# Varying an antibody Fv against ribosomal protein uL10

The target is uL10, a protein of the large ribosomal subunit, from a bacterium of the Terrabacteria group; the sequence used may represent just one domain. The site lies toward its C-terminal end, where helices and adjoining loops present hydrophobic side chains beside a stretch containing aspartates.

Target sequence: MSREQTLSVKQEEVDALVGRMKDAKAVLVAEYRGLTVLKTEELRRLLRKEGCELIVAKNNISRRAAQACGFGAIDQDLKGPNGIIVSRKDPIVGARILNDFIRKNVKLVIKSGVVDGDYYNPAQIKMIATMPPKPVLLAMLASQLYAPLSALAYGLDQIANQKQ

The binder is an antibody Fv, with a heavy chain (HC) and a light chain (LC). Residues are numbered sequentially along each chain, not by an antibody numbering scheme.

Starting design: VH: DVQLKQSGPGLVQPSQSLSITCTVSGFSLSLGIIHWVRQSPGKGLEWLGVIQKNGSTAYNAAFISRLTISKDNSKSQVFFKMNSLQANDTGIYYCGRHIILIGMPYWGQGTSVTVSS VL: DIQMTQTTSSLSASLGDRVTISCRASQDIGKTLNWYQQKPDGTVKLLIYYAKFLQSGVPSRFSGSGSGTDYSLTISNLEQEDIATYFCQQYWTENVTFGGGTKLEIK

All structures and outcomes here are computed predictions, and none has been checked by experiment. Each variant is built from, and compared with, the best design so far.

## HC Q52Y

The first change puts tyrosine in place of HC Q52, a CDR-H2 residue with no consistent contact with the target. The result is a predicted gain, and the change is kept.

The Fv settles differently, with HC Y52 against target M140 and S143 and HC H98 also reaching M140. The broad aromatic ring probably covers surface that glutamine left unused.

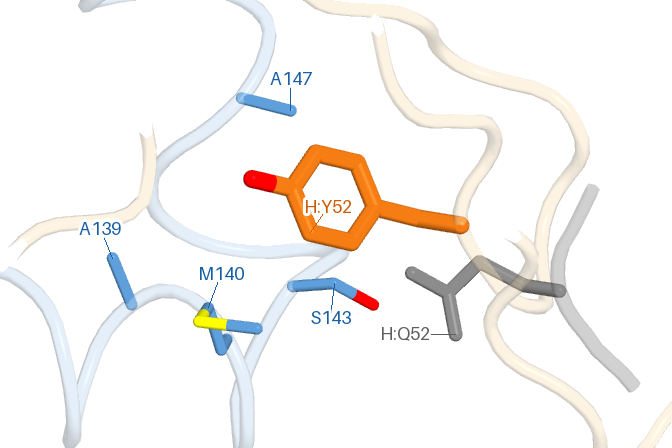
HC Q52Y near target A139, M140, S143 and A147, with the old side chain in gray, the new one in orange and target residues in blue. Only one of the repeated predictions is pictured each time, with dashes for its possible hydrogen bonds; the description keeps to bonds found in a majority of the models.

## HC K53I, S56R, L101Y and LC Y49L

HC K53 forms a salt bridge with target D116, while HC S56 only grazes target S143 and A147. HC L101, in CDR-H3, nestles against target Q124, M127, I128 and M131, and the framework residue LC Y49 hydrogen-bonds to Q124. Changing all four brings a large predicted loss, so the variant is dropped.

The complex can no longer be modelled reliably. Isoleucine cannot make the salt bridge, nor leucine the hydrogen bond, but the damage cannot be assigned to any one change.

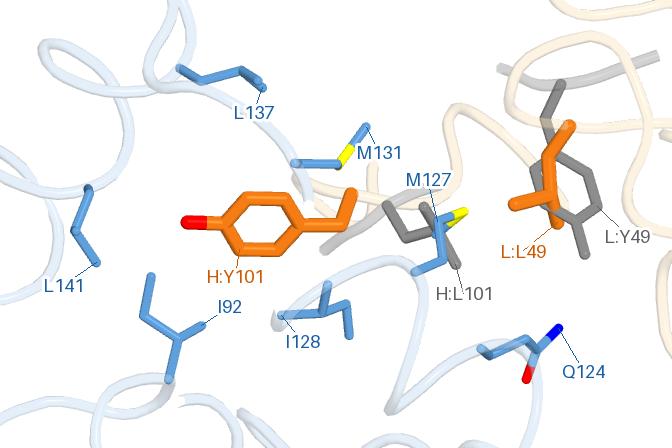
HC L101Y and LC Y49L with nearby target residues, including Q124, M127, I128 and M131.

## LC F53V

LC F53, in CDR-L2, rests against target M127. Swapping it for the smaller valine yields a predicted gain, and this becomes the best design so far.

LC V53 still touches M127, while HC H98 loses its contact with target M140. A ring seems unnecessary here, though the contacts do not explain why valine does better.

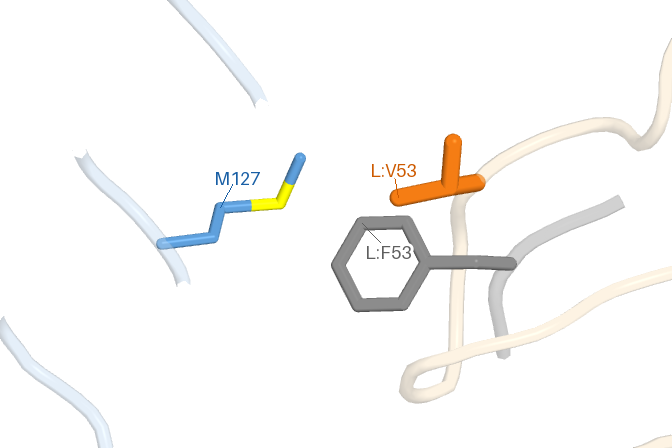
LC F53V beside target M127.

## HC I99Y, I100E, L101N and LC Y49R

In CDR-H3, HC I99 lies against target D118. HC I100 touches target P91, I92, D116, I128 and M140 and makes a backbone hydrogen bond to target Y120. HC L101 and LC Y49 hold the helix around target Q124, as before. Together the four changes cause a large predicted loss and are discarded.

No dependable binding arrangement emerges. Putting charged or polar groups into a mostly hydrophobic patch is a plausible cause, since they must shed water without finding good partners.

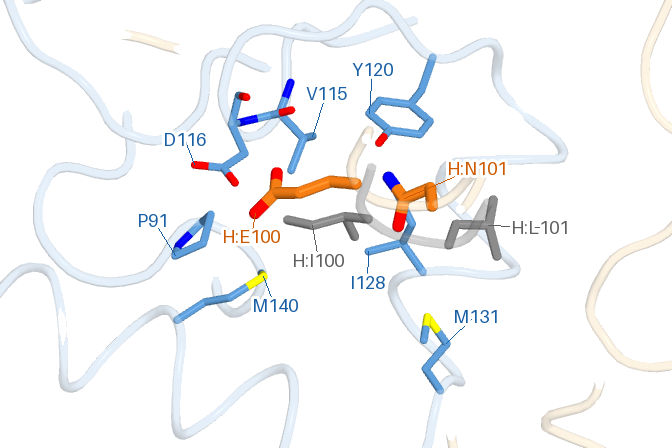
HC I100E and L101N, laid onto the earlier design's pose, near target D116, Y120, I128 and M131.

## LC W92Y

LC W92, in CDR-L3, covers target P132, K134 and P135. With tyrosine there, the prediction is essentially unchanged, and the design keeps its tryptophan.

LC Y92 meets the same residues. The Fv repositions, bringing LC T32 to target P132 and LC E94 to target L138. Aromatic faces stack well on prolines, and either ring appears to serve.

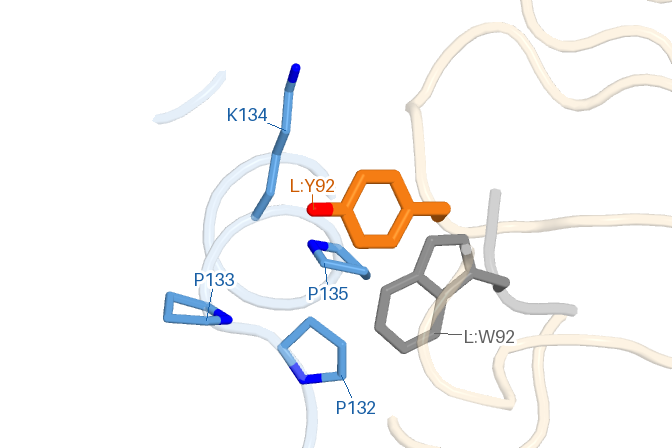
LC W92Y beside target P132, P133, K134 and P135.

## HC H98W, I99M and LC W92Y, V96L

HC H98 just brushes target V136 and M140, and HC I99 lies against target D118. LC W92 covers the proline-rich stretch, while LC V96 has no regular target partner. This combination gives a predicted gain, and all four changes are carried forward.

HC W98 now contacts target L138. HC M99 and LC Y92 keep their predecessors' partners, and LC L96 still has none. LC T32 picks up target P132, while LC Y50 lets go of target M131. Since LC W92Y was neutral alone, the benefit probably involves the other changes. The tryptophan's hydrophobic contact is a candidate, but it is not tested separately.

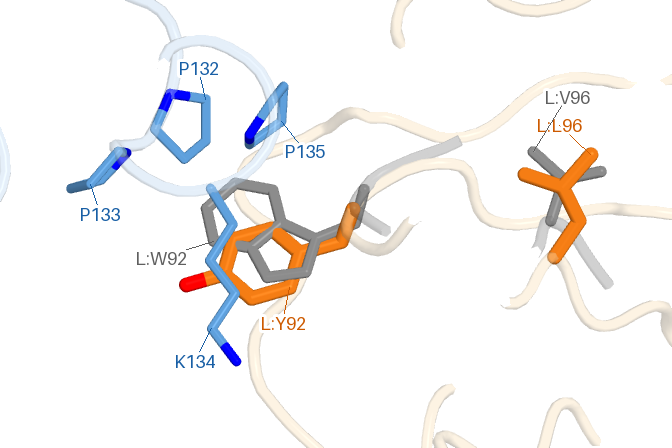
LC W92Y and V96L, shown with target P132, P133, K134 and P135.

## HC L101E

HC L101 now sits among target Y120, Q124, M127, I128 and M131. Glutamate in its place produces a large predicted loss, and leucine stays.

HC E101 retains M127, I128 and M131 and forms a salt bridge with target K134, but loses Y120 and Q124. As the Fv moves, HC I33 and K53 leave target A142, and several other contacts rearrange. The new salt bridge apparently cannot make up for a charge in hydrophobic surroundings and a poorer fit.

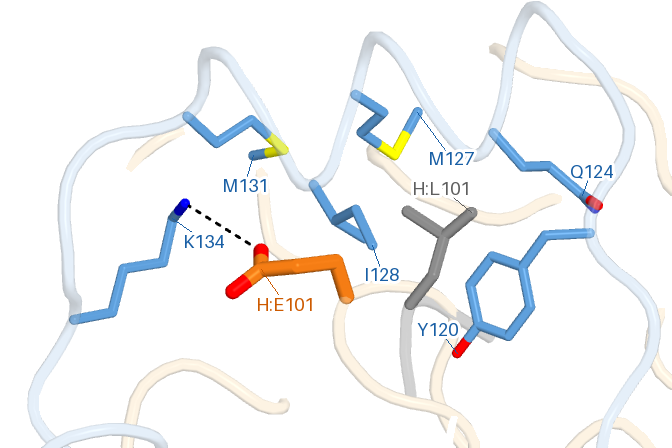
HC L101E among target Y120, Q124, M127, I128, M131 and K134.

## HC L101V

The same leucine, with the same neighbors, is shortened to valine. A large predicted loss follows, and the change is rejected.

HC V101 touches target M127, I128 and M131 but misses Y120 and Q124, and the repositioned Fv loses the contact between HC K53 and target A142. Valine is nonpolar too, so hydrophobicity alone seems insufficient: leucine's reach and shape probably matter.

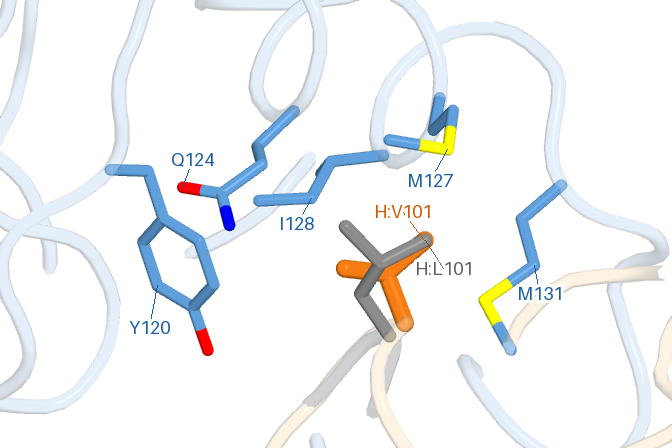
HC L101V among target Y120, Q124, M127, I128 and M131.

## LC Y91K

LC Y91, in CDR-L3, makes only glancing contact with target P135. Lysine here leads to a predicted loss and is not adopted.

LC K91 skims target M131 and K134. The Fv reorients and gains some contacts, but HC K53 loses its salt bridge with target D116, and both it and HC I33 leave target A142. The tyrosine may help position the binding loops, and a positive charge near K134 may also be unwelcome.

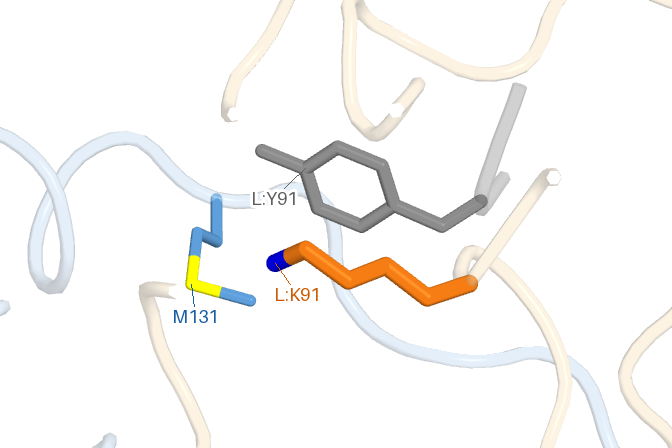
LC Y91K near target M131.

## HC K53P, I100E and LC Y49K, Y92I

HC K53 pairs with target D116 and touches target A142. HC I100 contacts target I92, D116, I128 and A139, with its backbone bonded to target Y120. LC Y49 hydrogen-bonds to target Q124, and LC Y92 covers target P132, K134 and P135. The prediction for this set is a large loss, leaving the best design so far in place.

The Fv's placement becomes too uncertain to interpret. Proline removes the charge that paired with D116, and glutamate could repel that aspartate, but these effects cannot be separated from the LC changes.

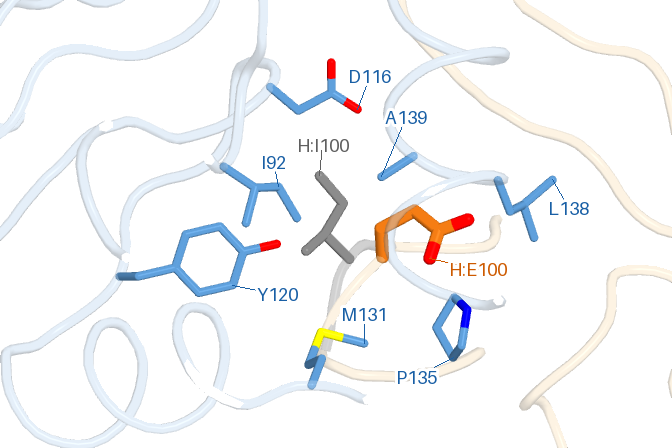
HC I100E, laid onto the earlier design's pose, near target I92, D116, Y120 and A139.

## HC I100M and LC Y50R, Y91R, Y92E

HC I100 and LC Y92 start with the contacts just described. LC Y50 leans on target M127, and LC Y91 grazes target P135. The variant shows a large predicted loss and is set aside.

In the altered complex, HC M100 keeps target I92, D116 and I128 and adds M131, but lacks the A139 contact and the hydrogen bond to Y120. LC R50 only skims the target, LC R91 and E92 make no lasting contact, and HC L101 loses M131. Trading tyrosines for charged residues probably weakens the packing, so methionine cannot be judged on its own.

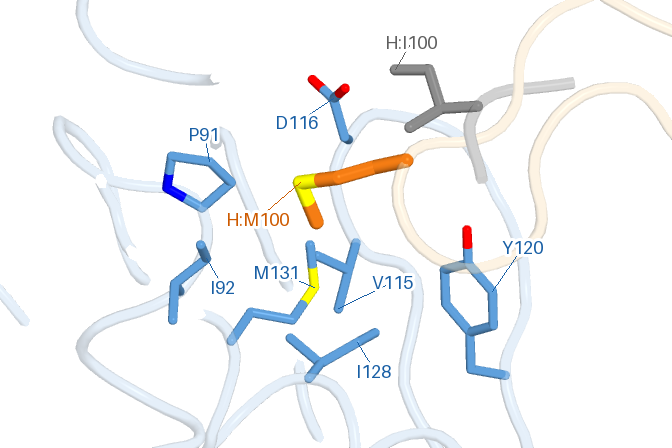
HC I100M near target I92, D116, Y120, I128 and M131.

## HC L101N

Asparagine is close to leucine in size but polar. Placing it at HC 101, where leucine touches target Y120, Q124, M127, I128 and M131, results in a large predicted loss, and it is not retained.

There is no trustworthy model of the complex to inspect. Together with glutamate and valine, this suggests that the position needs both leucine's shape and its nonpolar character.

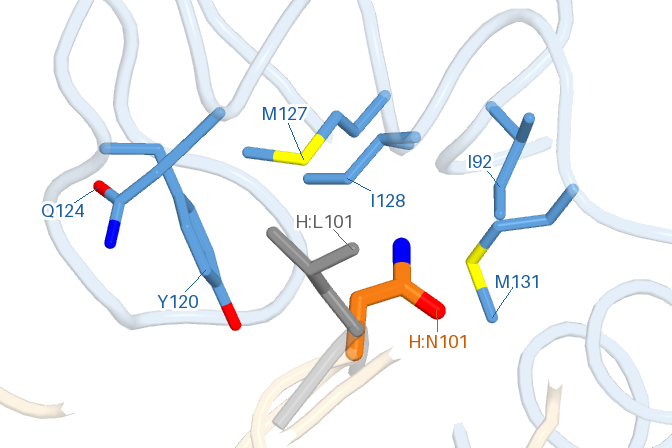
HC L101N, laid onto the earlier design's pose, near target Y120, Q124, M127, I128 and M131.

## LC G30S, Y49M, T93S and E94D

LC G30, T93 and E94 lightly touch target P132, K134 and L138, respectively, and LC Y49 hydrogen-bonds to target Q124. These changes add up to a large predicted loss, and none is kept.

LC M49 lies against Q124 and target M127 without the hydrogen bond. Both serines lack stable contacts, LC D94 reaches target A142, and HC contacts reshuffle as the Fv moves. The missing hydrogen bond may contribute: every variant replacing LC Y49 fares badly, though always alongside other changes.

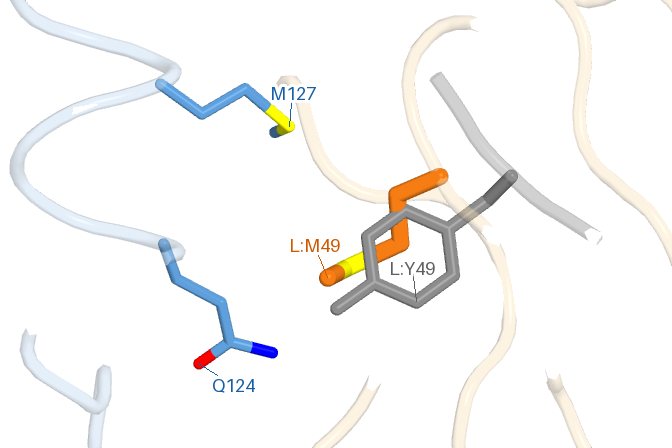
LC Y49M beside target Q124 and M127.

## HC R97N

HC R97, at the start of CDR-H3, forms a salt bridge with target D118. Exchanging it for asparagine gives a large predicted loss, so arginine remains.

The Fv has no well-defined position on the target. Short, neutral asparagine cannot reproduce the charge pair, which likely anchors the loop.

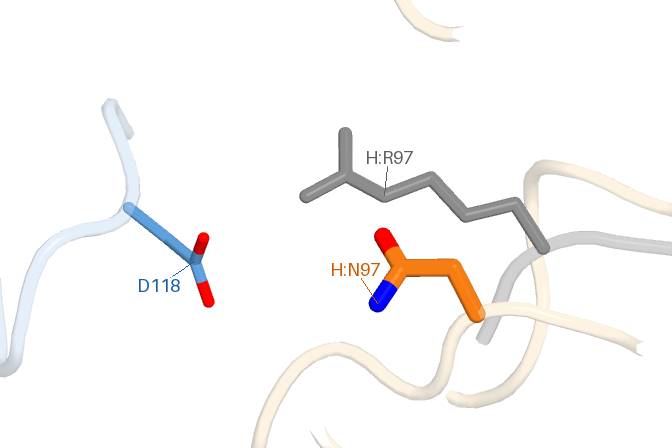
HC R97N near target D118.

## The resulting design

The overall best carries HC Q52Y, H98W and I99M with LC F53V, W92Y and V96L. It shows a large predicted gain over the start, and its interface is modelled with confidence.

Final design: VH: DVQLKQSGPGLVQPSQSLSITCTVSGFSLSLGIIHWVRQSPGKGLEWLGVIYKNGSTAYNAAFISRLTISKDNSKSQVFFKMNSLQANDTGIYYCGRWMILIGMPYWGQGTSVTVSS VL: DIQMTQTTSSLSASLGDRVTISCRASQDIGKTLNWYQQKPDGTVKLLIYYAKVLQSGVPSRFSGSGSGTDYSLTISNLEQEDIATYFCQQYYTENLTFGGGTKLEIK

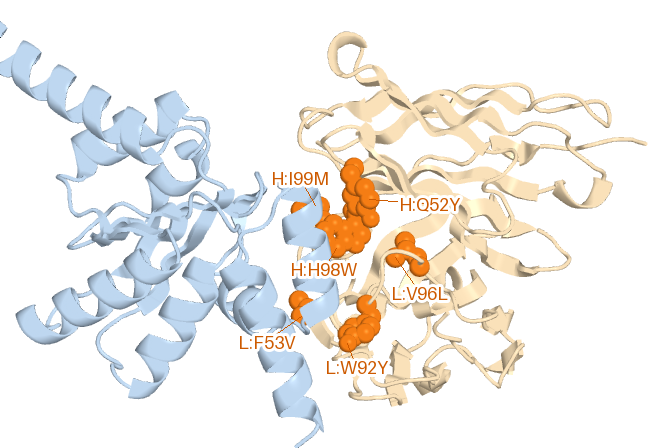
The whole final complex, with the target in pale blue, the binder in pale orange and side chains that differ from the start as orange spheres.

## What this target wants from a binder

The predictions favor a hydrophobic CDR-H3 flanked by positive charges. The clearest preferences are leucine at HC 101, fitted against target Y120, Q124, M127, I128 and M131, and arginine at HC 97, paired with target D118. They also support nonpolar HC I100 with its backbone bond to Y120, HC K53 opposite target D116, and LC Y49 bonded to Q124, although these are only changed in combinations.

Around that core, the models favor tyrosine at HC 52, despite its early contacts not persisting, and valine over phenylalanine at LC 53. Either tyrosine or tryptophan at LC 92 suits target P132 and P135. HC W98 against target L138 belongs to a favorable combination.

The changes to avoid, by these predictions, are shortening HC L101 or making it polar, removing the arginine at HC 97, and trading the LC tyrosines at the interface for charged residues, even one as lightly engaged as LC Y91.